Edits to a nanobody designed against 5-hydroxyisourate hydrolase

Target, 5-hydroxyisourate hydrolase: MSTLSTHVLDAVSGNPATGMRVEVQSRSQTGADPQTVGSGTTNDDGRVAELVPEGLAPGDYRIVFATGEWFAAQGVTGFYPEVAITFTVDEERHYHVPVLLSPFAFSTYRGS

Starting nanobody (numbered sequentially, not by an antibody scheme): EVQLVESGGGLVQAGGSLRLSCVASGIDGDLDANAWYRQPPGNERDWVATIWLDLTFYADSVKGRFTVSRDNAKNTLYLQMNSLEPEDTATYYCWDWDRGIWGQGTLVTVSS

Folding the sequences together gives this model.
Amino acid sequence: MSTLSTHVLDAVSGNPATGMRVEVQSRSQTGADPQTVGSGTTNDDGRVAELVPEGLAPGDYRIVFATGEWFAAQGVTGFYPEVAITFTVDEERHYHVPVLLSPFAFSTYRGS
Amino acid sequence: EVQLVESGGGLVQAGGSLRLSCVASGIDGDLDANAWYRQPPGNERDWVATIWLDLTFYADSVKGRFTVSRDNAKNTLYLQMNSLEPEDTATYYCWDWDRGIWGQGTLVTVSS
């Protein structure tokens, strides 16, 4: 079983994005609603260390960042009501899917 | 086990320069997102600089004077500090965003 973590960095301030809700969903092949397999809220370091405590089997997943409500809490108008990143788990390893976030841009990569 | 070890701290005169190193050991993969923080005597830890892939970000207080860089062949993060001021006196820590770990710190003292 694989593991999953994330972190969110606020590109404007250079600080961690604290208090952001993050949800992980399995991808359905039938077009039905995705199944939530894990969730968390970014801590004071902007991290969620263990998003799916039961682990991830091989397959496709979506990690969803509640960026809209986070922007609103900061008093900032942002372009993204949410940021959703679909990724594949095909090896047994730790996956890290972080986000660098601006009001009108974001970046991600596969971390360690 | 994964460790970050800072070095290069010491006593330097105001206006001088110093280069800090942070060597990562026991990592599997690259250094992708890293930061320098500092803790002045009797104060809280403050953000200094971040490197995210090829992008760099700096606190206003150090912008134009400090440069963060990385050498992935050596798994080493650097902080070049120029035009040092007494207010730069602090213990400097490196941080790995992906792995959520801190180094032990290196003391920089800037004399007037």

All structures and effects described here were predicted computationally and were not measured by experiment.

Round 1. Taken together, the CDR3 edits D98Y and G100Y were predicted to disfavor binding strongly. Binder D98 had lain against target H96 and Y109 and hydrogen-bonded to target R47, Y109 and S112, while binder G100 only grazed target R47. The variant could not be placed reliably. Tyrosines may have been too bulky here, although neither edit was tested alone. The starting design remained the running best.

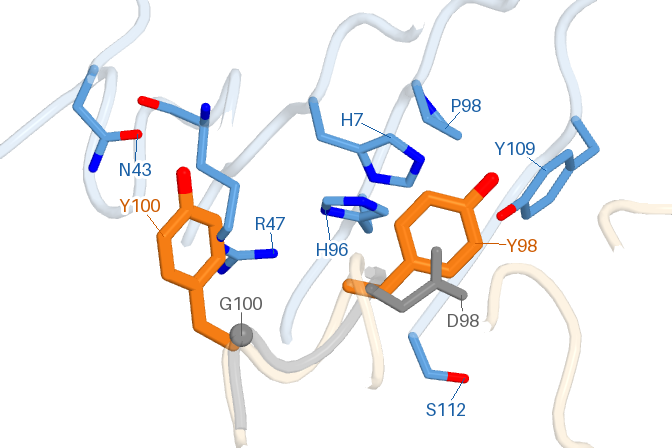
D98Y and G100Y overlaid on the earlier pose near target R47, H96 and Y109, with old side chains gray, new ones orange and target residues blue. These views use one predicted model apiece and draw its polar contacts as dashes; some don't hold up in repeat predictions, and the text doesn't count them.

Round 2. The binder with L53M and F57R in CDR2 and D98N in CDR3 was a weaker predicted hit than the running best. M53 still touched target Y109, but R57 gave up the phenylalanine's packing against target A11 and L100, a nonpolar patch probably ill suited to a charge. N98 kept hydrogen bonds to target R47 and Y109 but lost the aspartate's other contacts. Binder W95 also left target D45 and R47. The edits were discarded.

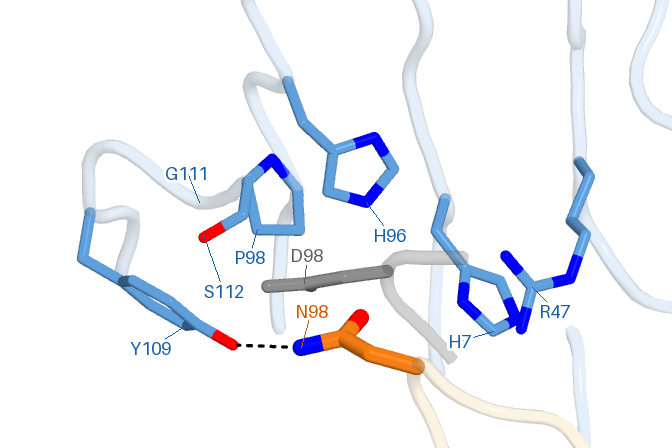
D98N with target R47, H96, Y109 and S112.

Round 3. Variant A33I, in CDR1, behaved in the model as a severely compromised binder. The alanine had sat just within reach of target H7 and Y109, and with isoleucine no dependable binding arrangement emerged. The space probably could not take a branched, nonpolar side chain. A33 was retained.

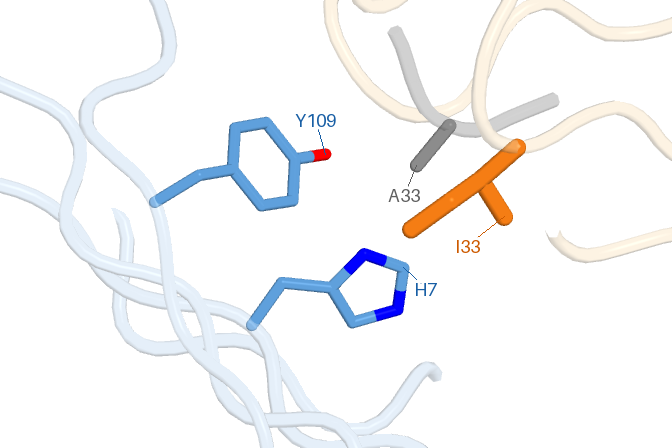
A33I with target H7 and Y109.

Round 4. When D32N was introduced into CDR1 of the running best, predicted binding held steady. The neutral amide rested against target Y109 as the similarly shaped carboxylate had. Binder D98 lost its hydrogen bond to the backbone of target S112, at no evident cost. The edit was not adopted.

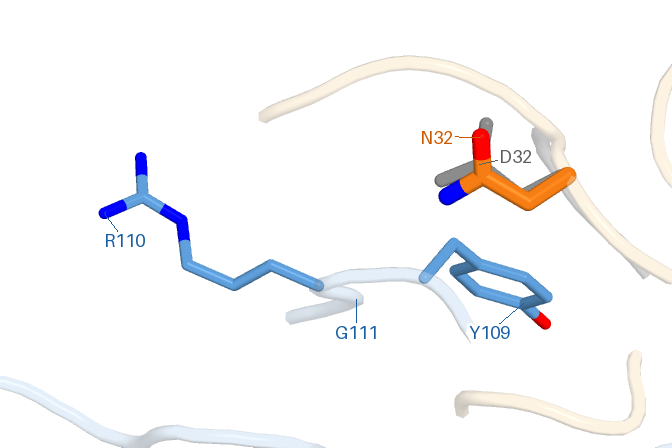
D32N with target Y109, R110 and G111.

Round 5. W52I, in CDR2, left the binder's modelled hold on the target far looser. The tryptophan had covered a largely hydrophobic surface formed by target H7, L9, P98, V99, L100 and Y109. The variant had no credible pose, suggesting that a smaller aliphatic side chain could not replace the broad ring. W52 stayed.

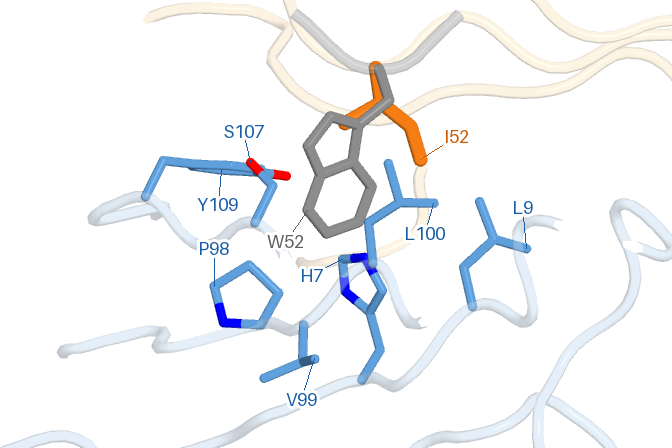
W52I overlaid on the earlier pose near target H7, L9, P98, V99, L100 and Y109.

Round 6. Taken on its own, the CDR1 edit D28L appeared binding-neutral in the prediction. Both side chains only brushed target S112, so leucine presumably found little surface to bury. Binder W52 gained contact with target S107, while binder D98 lost its bond to target S112. The running best was unchanged.

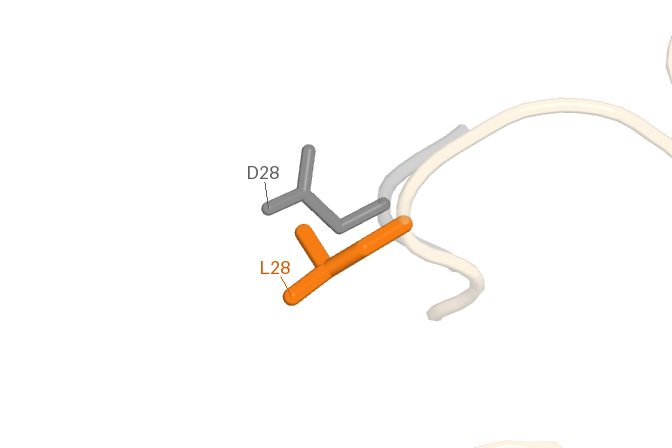
D28L, with no target residue close enough to be drawn.

Round 7. The binder with W52F and L55F, both in CDR2, was a much weaker predicted hit. The edits shrank the ring covering target L9, P98, V99 and L100 and enlarged a residue that had only skimmed target L100. No reliable complex was obtained, so contacts could not show which change mattered. The pair was set aside.

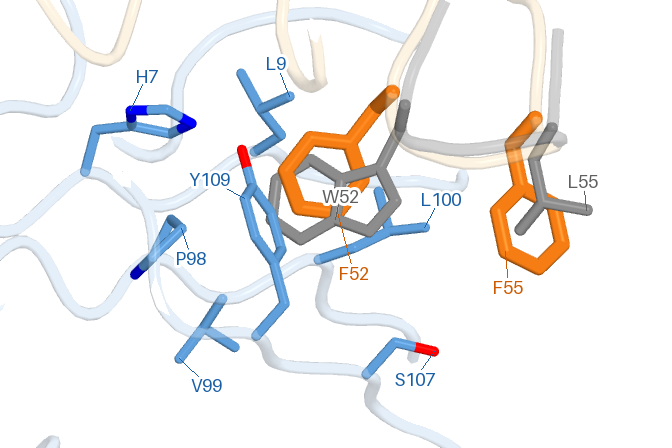
W52F and L55F with target L9, P98, V99, L100 and Y109.

Round 8. The variant with D28T in CDR1 and W97Y in CDR3 behaved as an improved binder in the model. Where D28 had scarcely reached target S112, the backbone of T28 hydrogen-bonded to it, and the bond from binder D98 to S112 disappeared. Y97 kept the tryptophan's packing against target H7 and L9 and its backbone bond to target R47, but lost the bond to H7 and, in this model, contact with target P16. A smaller aromatic ring apparently sufficed, though the gain could not be assigned to either edit. Both entered the running best.

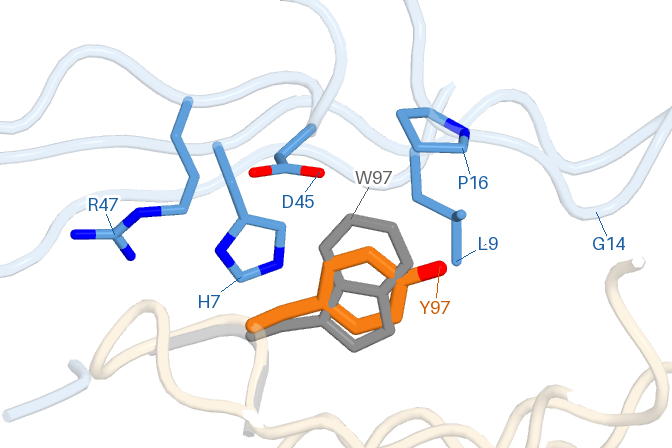
W97Y with target H7, L9, P16 and R47.

Round 9. When A33K, W52A and L55F were introduced into the running best, predicted binding declined sharply. The variant lacked a trustworthy pose. Alanine removed the binder ring that had covered the target's hydrophobic surface and hydrogen-bonded to target S107, while lysine put a long, charged chain beside target H7 and Y109. Either might have been enough, and the part played by F55 was unclear. None was kept.

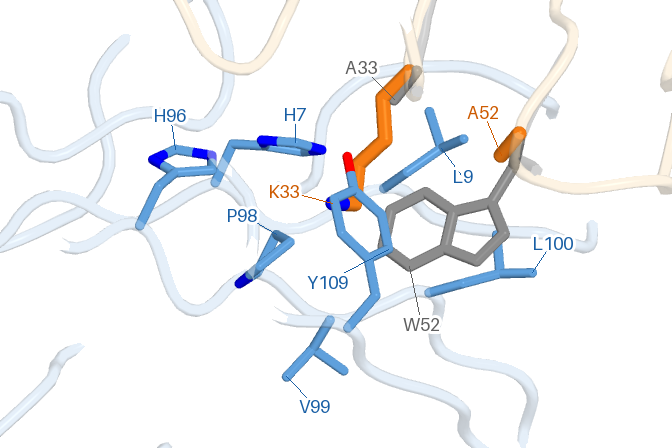
W52A and A33K overlaid on the earlier pose near target H7, L9, L100 and Y109.

Round 10. D32N, now made alongside T28 and Y97, left the modelled hold tighter than that of the running best. Binder residue 32 lay against target Y109 before and after, so the contacts did not explain the gain. Since the same edit had been neutral in round 4, the value of removing this charge seemed to depend on the surrounding sequence. N32 was carried forward.

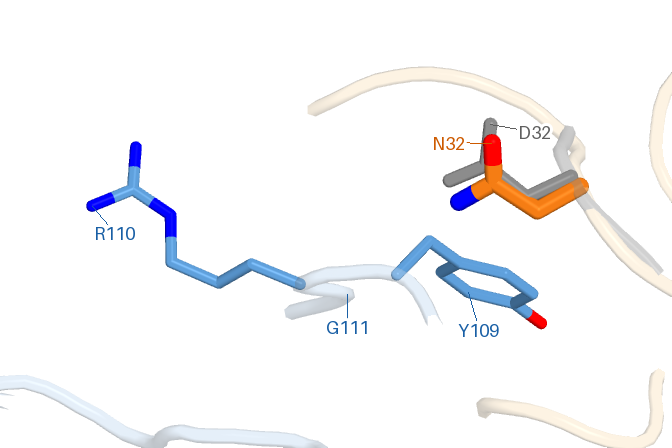
D32N with target Y109, R110 and G111.

Round 11. Taken together, A33S, W52F and L55F were predicted to favor binding. S33 hydrogen-bonded to target H7 and Y109, which alanine had hardly contacted. F52 lost the tryptophan's contact with target H7 and its hydrogen bond to target S107, but still lay against target L9, P98, V99, L100, S107 and Y109. F55 settled against target L100. The same phenylalanines had fared badly in round 7. Serine may have compensated by engaging H7, but binder T28, N32 and Y97 had also arrived since then, so it could not take sole credit. All three edits joined the running best.

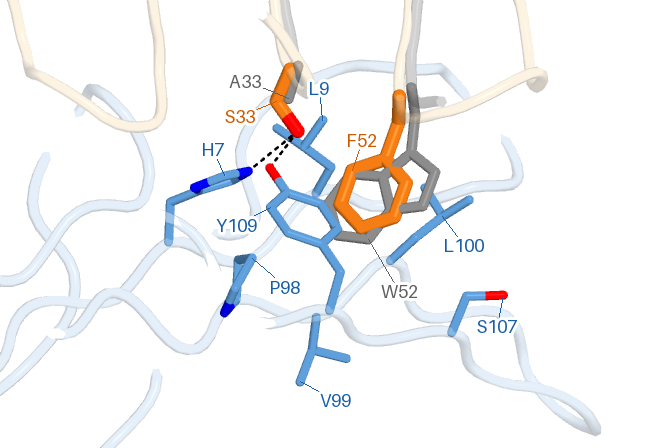
W52F and A33S with target H7, L9, L100, S107 and Y109.

Round 12. The binder with N32I, S33Y and D98V was a far weaker predicted hit than the running best. No convincing placement was found. All three original residues had contacted target Y109, with S33 and D98 hydrogen-bonding to it. Valine could not reproduce that side-chain bond, and tyrosine probably crowded position 33, but the effects were not separable. The edits were rejected.

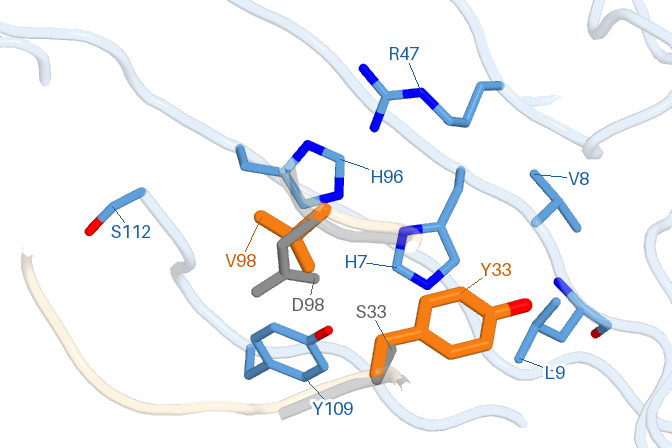
D98V and S33Y overlaid on the earlier pose near target H7, R47, H96 and Y109.

Round 13. Variant T28Y behaved in the model as a binder equivalent to the running best. Tyrosine kept the bond to target S112, as expected for one made through the binder's backbone, and added packing against target R93. That apparently peripheral contact brought no clear benefit, and T28 stayed.

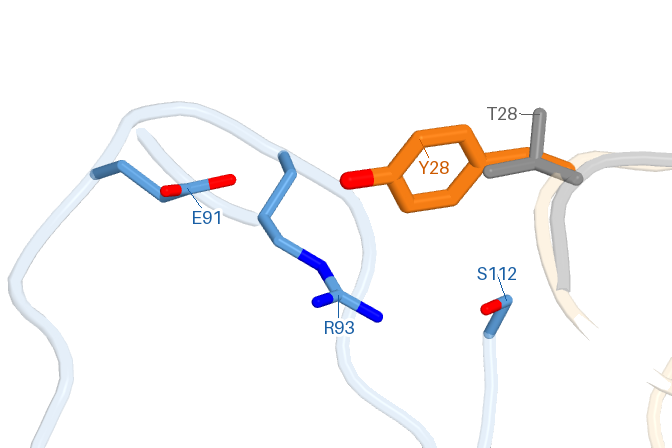
T28Y with target E91, R93 and S112.

Round 14. When F52I and L53I were introduced into CDR2, predicted binding fell steeply. I53 still met target Y109, but I52 reached only target L9 and L100, abandoning P98, V99, S107 and Y109. Binder S33 lost its bond to target H7, binder T50 its bond to the backbone of target G14, and binder F57 exchanged target L100 for V12. Together with round 5, this pointed to a need for an aromatic ring at position 52. Neither edit was kept.

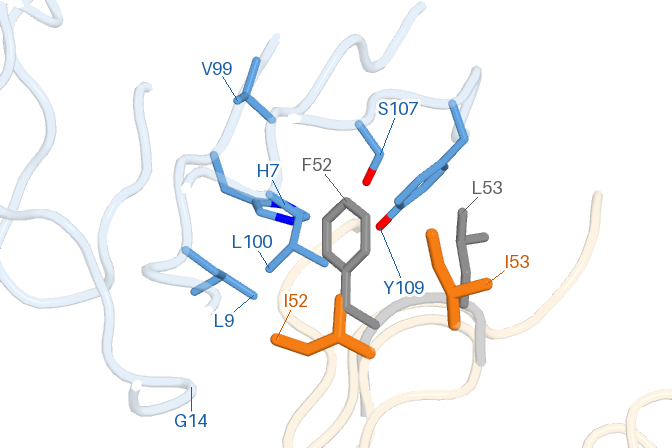
F52I and L53I with target L9, V99, L100, S107 and Y109.

Round 15. S33E in CDR1 and T50A in CDR2 left the modelled hold much looser. E33 kept the hydrogen bonds to target H7 and Y109 and pressed against both, whereas A50 lacked the threonine hydroxyl and no longer bonded to target G14. Binder W95, Y97 and D98 lost packing against target R47, P16 and Y109, respectively. The longer glutamate may have displaced CDR3, although the missing G14 bond could also have been responsible. S33 and T50 were retained.

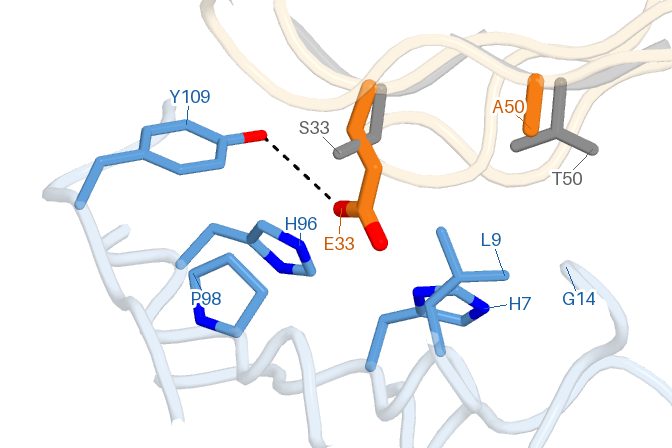
S33E and T50A with target H7, L9, G14 and Y109.

Round 16. Taken together, T28H, W95D and Y97Q were predicted to disfavor binding heavily. H28 preserved the backbone bond to target S112. D95 made no lasting contact where tryptophan had lain against target D45 and R47, and Q97 kept target H7 and R47 but lost L9 and P16. Binder S33 also lost its hydrogen bonds. Replacing the CDR3 rings with smaller polar groups was the likeliest cause, and the edits were dropped.

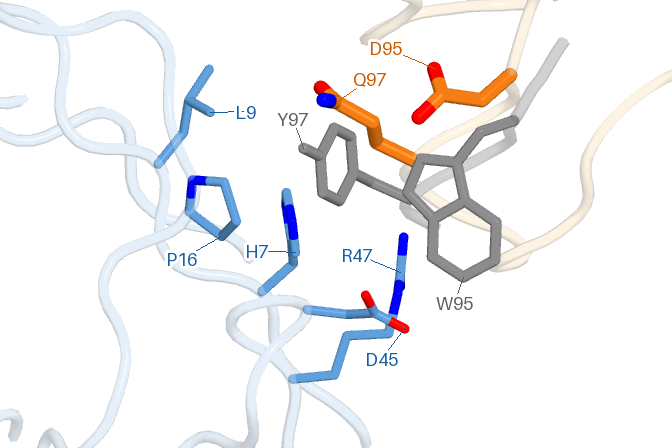
Y97Q and W95D with target H7, L9, P16, D45 and R47.

The best design overall came from round 11 and carried D28T, D32N, A33S, W52F, L55F and W97Y. It was predicted to bind far better than the starting nanobody, with a confidently modelled interface.

Final sequence: EVQLVESGGGLVQAGGSLRLSCVASGITGDLNSNAWYRQPPGNERDWVATIFLDFTFYADSVKGRFTVSRDNAKNTLYLQMNSLEPEDTATYYCWDYDRGIWGQGTLVTVSS

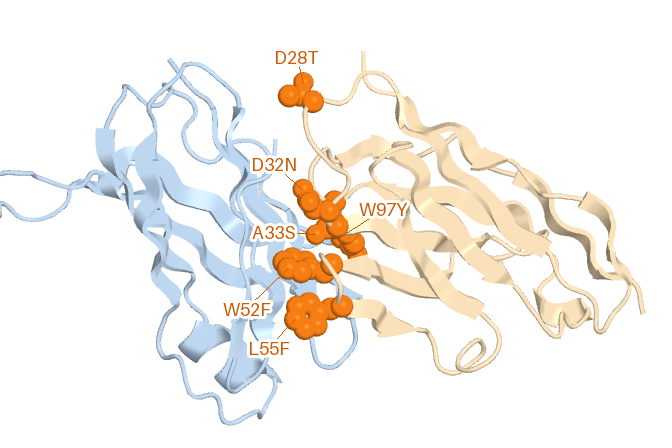
The final complex, with the target pale blue, the binder pale orange and side chains that differ from the start as orange spheres.

The predictions favored aromatic coverage of the target's strands, bordered by compact hydrogen-bonding residues. Binder position 52 needed a ring over target L9, P98, V99 and L100, with phenylalanine succeeding only in the later sequence context. Binder F55 and F57 flanked target L100, Y97 covered target H7 and L9, and W95 lay against target D45 and R47. Around target Y109, the preferred binder residues were N32, a small S33 that also bonded to target H7, and D98, while T50 supplied a hydroxyl for the backbone of target G14. Binder position 28 tolerated varied side chains.

The predictions argued against non-aromatic residues at binder position 52 and anything much larger than serine at 33. On the less certain evidence of combined edits, they also disfavored replacing binder T50 or D98, or trading the rings at 57, 95 and 97 for polar or charged side chains.